# Designing a minibinder against a cupin barrel protein

The target is a Cupin 2 conserved barrel domain-containing protein from Actinomycetota, possibly a single domain of it.

Target sequence: METKDLRDLVRFAEEGPRHGTVFESAHLWSEVVCLDRAQELGPIADPDSDGLCLLLAGQVAVQVGRGRRRLGQWGTVLVPAGSELTIRNASIEPAVILLVAAPPPTPRPISE

Starting binder, 64 residues: NPPERVSWPAAGYYEDLQRLAARGPEAREEIRALYEKYLAKYADDPNHVREITEHYEEAMRQIQ

Structure prediction before any mutation:
Amino acid sequence: METKDLRDLVRFAEEGPRHGTVFESAHLWSEVVCLDRAQELGPIADPDSDGLCLLLAGQVAVQVGRGRRRLGQWGTVLVPAGSELTIRNASIEPAVILLVAAPPPTPRPISE
Amino acid sequence: NPPERVSWPAAGYYEDLQRLAARGPEAREEIRALYEKYLAKYADDPNHVREITEHYEEAMRQIQ
């Protein structure tokens, strides 16, 4: 049994977002992202993986494809495969986000 | 211009590369160290290796 306390992954840097691995398996990828004020994540996308974005602390503006929404603590959004995700912390309060994607996202090979 | 798409696992790497490249040639060794770290992490996945190498080369061109 593997367990983690996500609070142990929470770190902020003035220079930019911090990323901490939670779990990676054959079927699941997950990461904690920490955005201090004015920091952003994305745009990121994967053609084959659905993603879940969960806000653990703070407030953010999310964009999924063309859709835009504000999320506060416990707010979630589904990121369908092929959609772009962008997250922006326009608040002065730090934000902590859990990202989960399945299957594990990878760049597609170039076919030719 | 931002890249057309960055994979989910590469987002942090790309963010750090862009920040380092903005510092100019002084960041060359830090950019190389970051590239080597991620190359080792994804060594078994040729698609990730290609992605992180492409971004590394872009950053190195940027600081010339």
């Amino acid at each position: 049994m593997e367990t983690k306390d996500l609070r142990d992954l929470v770190r902020f840097a003035e220079e930019g977002p911090r990323h901490g691995t939670v779990f990676e398996s054959a079927h699941l990828w997950s990461e904690v992202v920490c955005l201090d004020r004015a920091q952003e994540l994305g745009p990121i996308a994967d053609p084959d993986s659905d993603g879940l974005c969960l806000l653990l602390a703070g407030q953010v503006a999310v964009q999924v494809g063309r859709g835009r929404r504000r999320l506060g603590q416990w707010g979630t959004v589904l990121v369908p495969a092929g959609s772009e995700l962008t997250i922006r912390n326009a608040s002065i309060e730090p934000a902590v986000i859990l990202l989960v994607a399945a299957p594990p996202p990878t760049p597609r090979p170039i076919s030719e | 211009n931002p890249p057309e798409r960055v994979s989910w696992p590469a987002a942090g790497y790309y963010e750090d590369l862009q920040r380092l490249a903005a510092r100019g040639p002084e960041a060359r060794e830090e950019i190389r160290a970051l590239y080597e770290k991620y190359l080792a992490k994804y060594a078994d996945d040729p698609n990730h290796v290609r992605e992180i190498t492409e971004h590394y080369e872009e950053a190195m061109r940027q600081i010339q």

The target's site combines a hydrophobic pocket, lined by strand residues including Trp29, Val79, Leu85 and Leu99, with loops that include Pro43 to Asp46 and the proline-rich Pro105 to Ile110. Binder Trp8 occupies the pocket.

All structures and outcomes here are computed predictions, untested by experiment. Each step mutates the best design so far.

## Step 1: Asn47Gly and His48Arg

Problem: In binder helix 3, Asn47 hydrogen-bonds to the target's Pro107 backbone and touches Pro109, while His48 rests against target Thr106 and Pro107. What do Asn47Gly and His48Arg do together?

Solution: The variant underperforms in silico and is dropped. It has no reliably modelled placement, and neither mutation can be blamed individually.

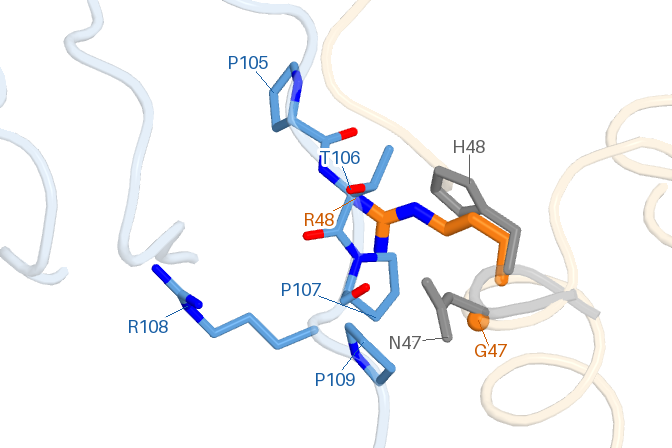
Asn47Gly and His48Arg are overlaid on the earlier pose near target Pro105 to Pro109, with old side chains gray, new ones orange and target residues blue. Throughout, dashed lines are the polar contacts of just the one model drawn; the description keeps to bonds found in a majority of the models.

## Step 2: Arg5Val

Problem: Arg5, in the binder's opening loop, forms a salt bridge with target Glu84. How does Arg5Val fare?

Solution: Predicted affinity rises, and the mutation is kept. Val5 nestles against target Pro43, Ile44, Ala45 and Glu84. Target Pro43 also gains a contact with binder Pro3 and a backbone hydrogen bond with binder Val6, although binder Asn47 loses its hydrogen bond. A compact nonpolar side chain probably suits this largely hydrophobic patch.

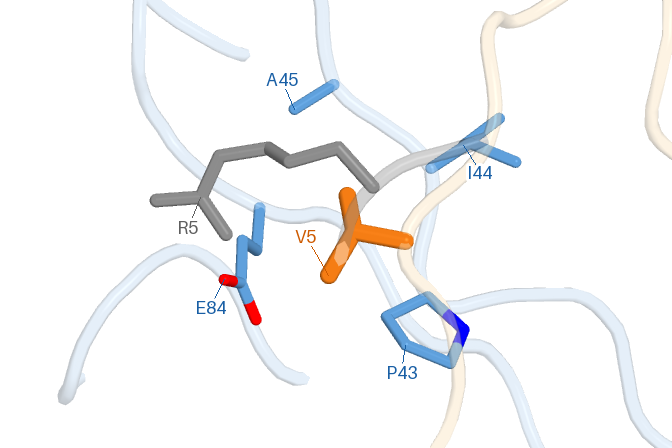
Arg5Val is shown with target Pro43, Ile44, Ala45 and Glu84.

## Step 3: Ala10Leu and Glu54Arg

Problem: Neither Ala10 in binder helix 1 nor Glu54 in helix 3 consistently touches the target. What follows from Ala10Leu with Glu54Arg?

Solution: The predicted gain is large, and both carry forward. Leu10 only grazes target Pro107, and Arg54 makes no lasting contact. Elsewhere, binder Lys41 gains a salt bridge with target Glu24, and binder Asn47 regains its hold on target Pro107 and Pro109. The effect may be indirect and cannot be assigned to either mutation alone.

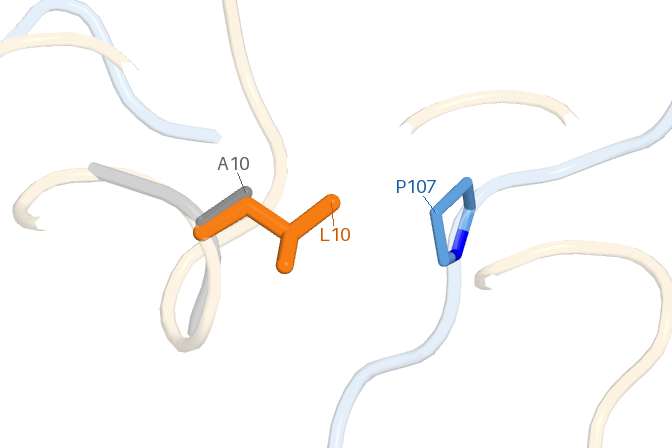
Ala10Leu is shown beside target Pro107.

## Step 4: Asn47Gly

Problem: Binder Asn47 hydrogen-bonds to the target's Pro107 backbone and touches Pro109. What does Asn47Gly do alone?

Solution: The prediction is about level, and Asn47 stays. Glycine only brushes target Pro107, and binder Arg50 loses its hydrogen bond to the target's Arg108 backbone. These contacts seem dispensable here.

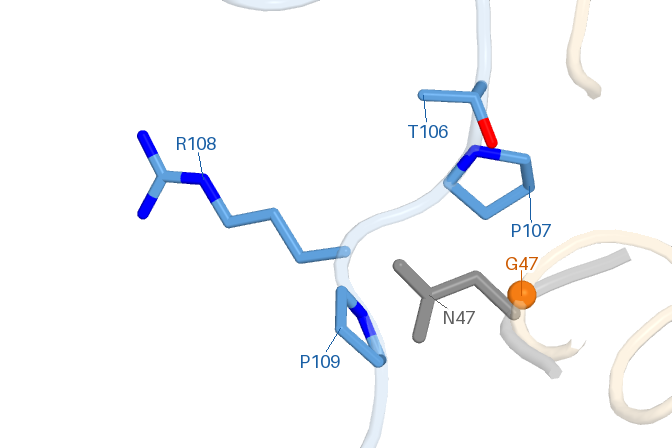
Asn47Gly is shown with target Thr106 to Pro109.

## Step 5: Lys41Tyr

Problem: Lys41 in binder helix 2 forms a salt bridge with target Glu24. How does Lys41Tyr compare?

Solution: It comes out behind in the prediction, so lysine remains. Tyrosine hydrogen-bonds to the same glutamate, but a neutral hydroxyl probably cannot replace the attraction between opposite charges.

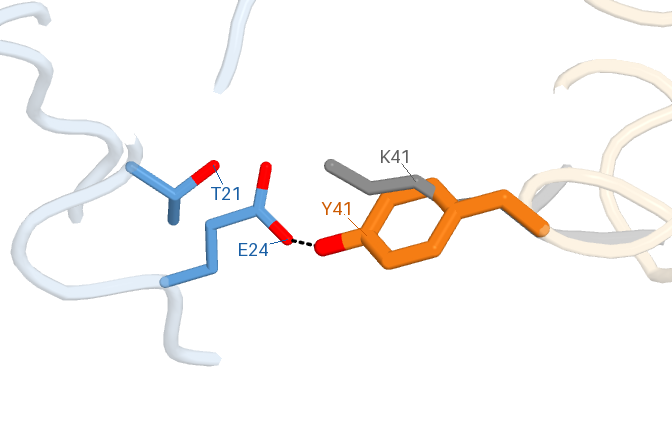
Lys41Tyr appears with target Thr21 and Glu24.

## Step 6: Pro9Tyr

Problem: Pro9 in binder helix 1 lies against target Trp29 and Pro105. What happens with Pro9Tyr?

Solution: Predicted affinity falls, and proline stays. Tyrosine touches target Trp29 and Pro107, but binder Ser7, Trp8 and Asp45 lose contacts with target Pro107, Ala101 and Thr106, respectively. The larger ring likely disturbs the surrounding fit.

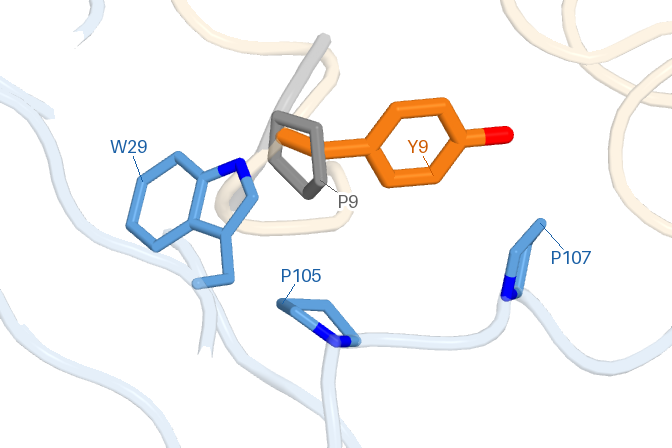
Pro9Tyr is shown with target Trp29, Pro105 and Pro107.

## Step 7: Glu4Leu and Asp45Asn

Problem: In the binder's loops, Glu4 skims target Pro43 and Asp45 hydrogen-bonds to target Thr106. What do Glu4Leu and Asp45Asn bring?

Solution: They bring a predicted loss and are discarded. Leu4 remains peripheral, while Asn45 lacks the hydrogen bond. That may explain the result, though the mutations are not tried separately.

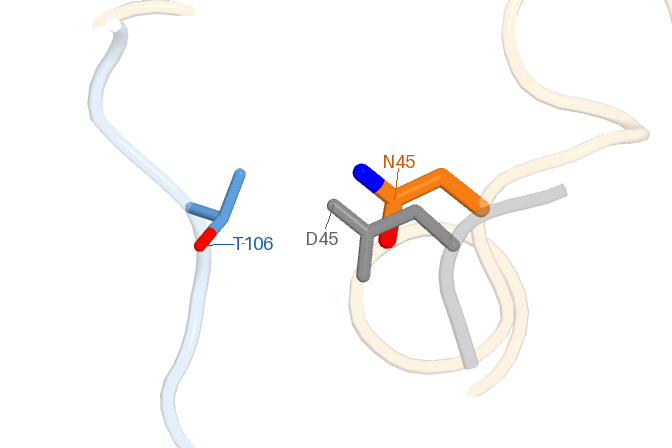
Asp45Asn appears beside target Thr106.

## Step 8: Glu15Gln

Problem: Binder Glu15, in helix 1, touches target Pro17 and hydrogen-bonds to target His19. How does Glu15Gln fare?

Solution: Predicted affinity is essentially unchanged, and glutamate is retained. Glutamine bonds to the target's Glu40 backbone instead, perhaps offsetting the lost contacts in this design.

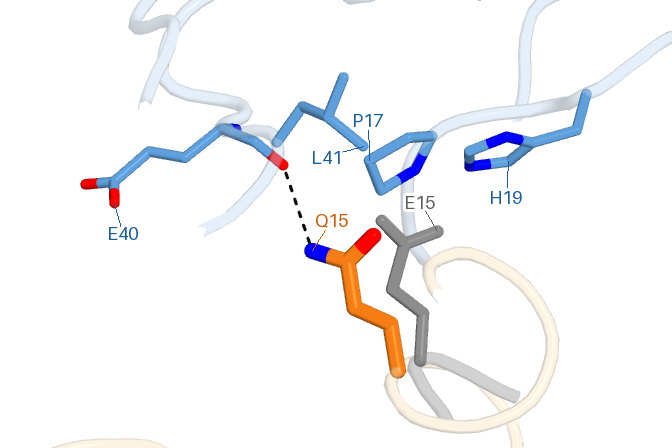
Glu15Gln is shown with target Pro17, His19, Glu40 and Leu41.

## Step 9: Pro9Ile

Problem: Binder Pro9 sits against target Trp29 and Pro105. What is the effect of Pro9Ile?

Solution: This variant underperforms in silico and is set aside. Isoleucine keeps both contacts, yet binder Asp45, Asn47 and Arg50 lose hydrogen bonds to the target's Thr106 to Arg108 stretch. Proline's compact, rigid ring may help position the binder against that loop.

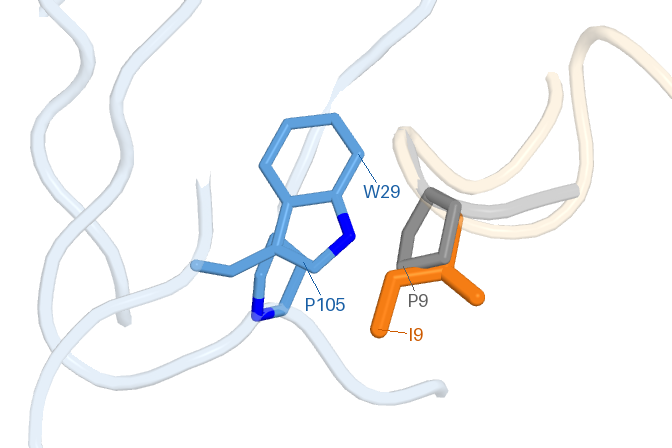
Pro9Ile appears with target Trp29 and Pro105.

## Step 10: Val6Glu

Problem: Val6, in the binder's opening loop, makes backbone-to-backbone hydrogen bonds with target Pro43 and Ala45. What does Val6Glu do?

Solution: Predicted affinity falls sharply, so valine stays. Both bonds persist, leaving the result unexplained by contacts. Possibly a charge is poorly tolerated here, or branched valine better supports an extended backbone.

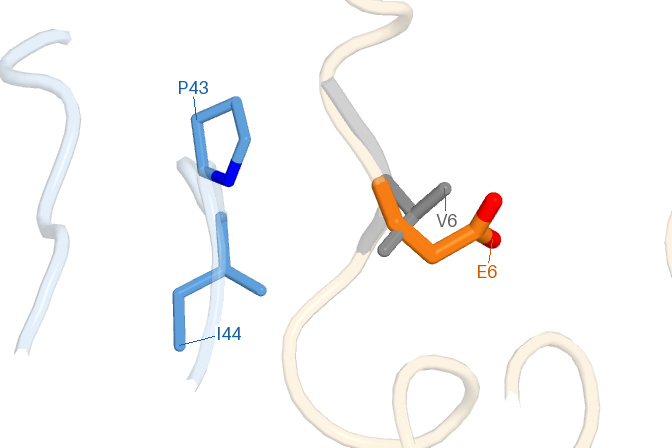
Val6Glu is shown with target Pro43 and Ile44.

## Step 11: Pro3Ala

Problem: Pro3, in the same binder loop, leans on target Pro43. How does Pro3Ala compare?

Solution: The two roughly tie in the prediction, and Pro3 remains. Alanine hardly reaches target Pro43, suggesting that this contact contributes little.

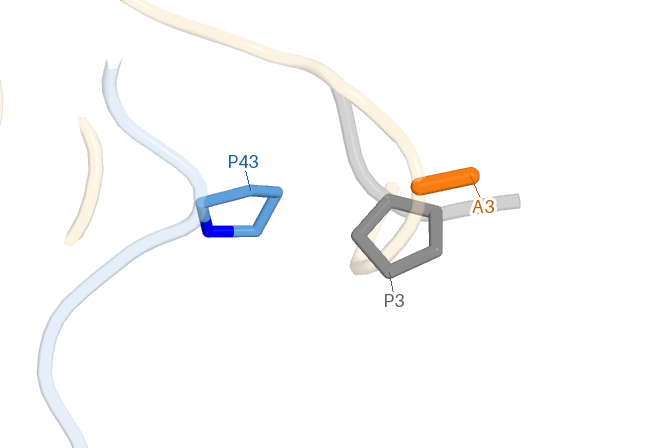
Pro3Ala appears beside target Pro43.

## Step 12: Arg19Asn

Problem: Arg19 in binder helix 1 rests against the target's Glu15. What follows from Arg19Asn?

Solution: Predicted affinity holds steady, and arginine stays. Asparagine keeps the contact and hydrogen-bonds to that residue's backbone, so a long, positive side chain appears unnecessary.

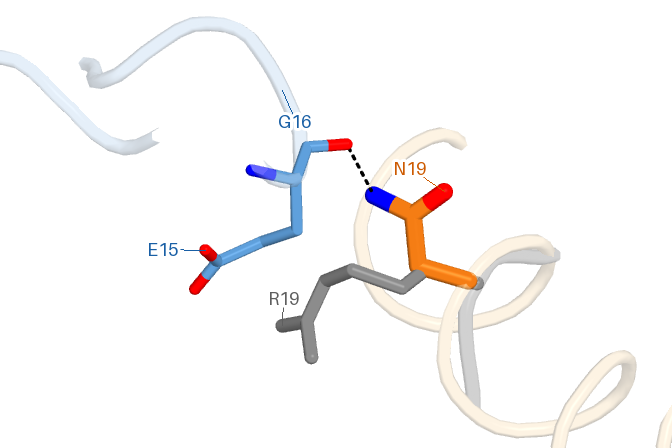
Arg19Asn is shown with target Glu15 and Gly16.

## Step 13: Glu51Val

Problem: Glu51 in binder helix 3 lies against target Pro107. What happens with Glu51Val?

Solution: It comes out ahead in the prediction and is carried forward. Valine touches the same proline, while binder Ser7 and the Trp8 backbone gain hydrogen bonds to target Asp46. A nonpolar partner probably suits the proline ring, and removing a negative charge may ease the approach to the aspartate.

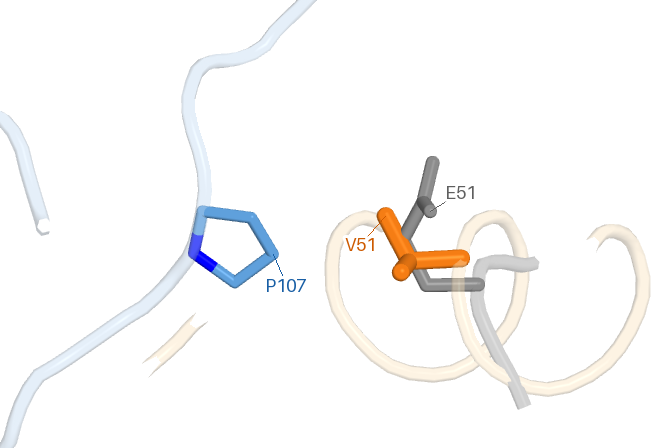
Glu51Val appears beside target Pro107.

## Step 14: Val6Tyr and Asp16Asn

Problem: Binder Val6 pairs its backbone with target Pro43 and Ala45, while Asp16 in binder helix 1 has no persistent target contact. How do Val6Tyr and Asp16Asn fare?

Solution: The predicted loss is large, and neither is kept. The binder cannot be placed with confidence, so its contacts are unknown. Step 10 casts suspicion on replacing Val6, but Asp16Asn could contribute.

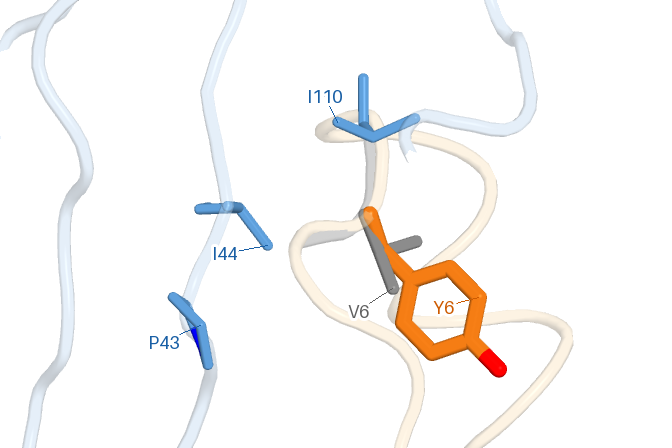
Val6Tyr is shown with target Pro43, Ile44 and Ile110.

## Step 15: Glu15Gln with Val51 present

Problem: Binder Glu15 still touches target Pro17 and hydrogen-bonds to target His19. What does Glu15Gln do now that the best design so far carries Val51?

Solution: It comes out far behind in the prediction, and glutamate stays. Glutamine touches target Pro17 and again trades target His19 for the Glu40 backbone. The contacts do not explain the contrast with step 8. Perhaps the fit adopted with Val51 depends more on the histidine bond.

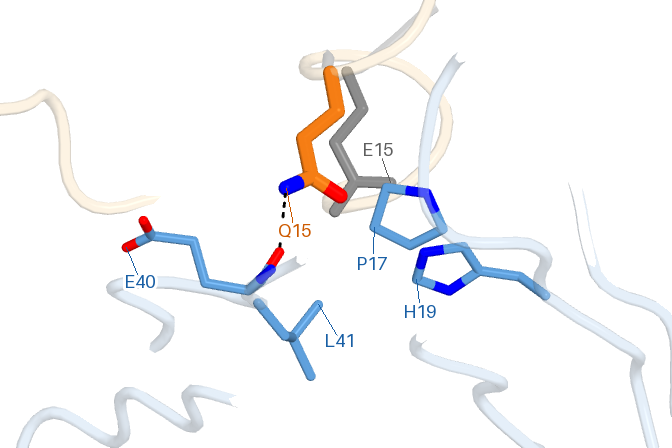
Glu15Gln appears with target Pro17, His19, Glu40 and Leu41.

## Step 16: Pro9Tyr with Val51 present

Problem: Binder Pro9 still meets target Trp29 and Pro105. How does Pro9Tyr fare in this background?

Solution: It underperforms heavily in silico and is dropped. Tyrosine touches target Trp29 and Pro105 to Pro107, and binder Ser7 gains a bond to the target's Thr106 backbone. However, binder Ser7 and Trp8 both lose their hold on target Asp46. The added bulk probably shifts these neighbors.

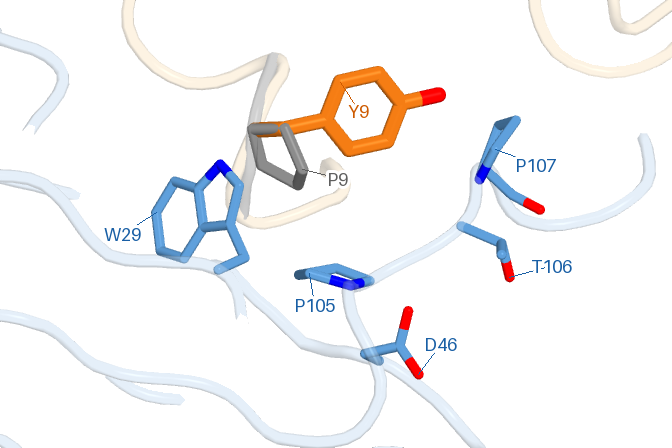
Pro9Tyr is shown with target Trp29, Asp46 and Pro105 to Pro107.

## The best design: Arg5Val, Ala10Leu, Glu51Val and Glu54Arg

The step 13 design is the best overall, far ahead of the start in the prediction, with a confidently modelled interface.

Final sequence: NPPEVVSWPLAGYYEDLQRLAARGPEAREEIRALYEKYLAKYADDPNHVRVITRHYEEAMRQIQ

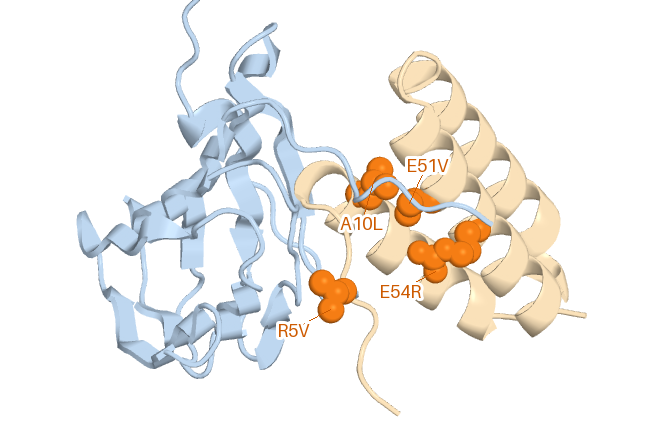
The whole final complex shows the target in pale blue and the binder in pale orange, with side chains that differ from the start as orange spheres.

## What this target wants from a binder

The modelled interface centers on binder Trp8 in the hydrophobic pocket, although no step varies it. Around it, the predictions favor compact nonpolar binder residues: Val5 and Val6 along target Pro43 to Ala45, Pro9 against target Trp29 and Pro105, and Val51 on target Pro107.

Farther out, they favor charged binder residues: Lys41 facing target Glu24, Glu15 facing target His19 and, less certainly, Asp45 facing target Thr106. Binder Leu10 and Arg54 are favored as a pair, while positions 3, 19 and 47 tolerate the single mutations tried.

The predictions argue against larger side chains at binder position 9, glutamate at 6, tyrosine at 41 and, once Val51 is present, glutamine at 15.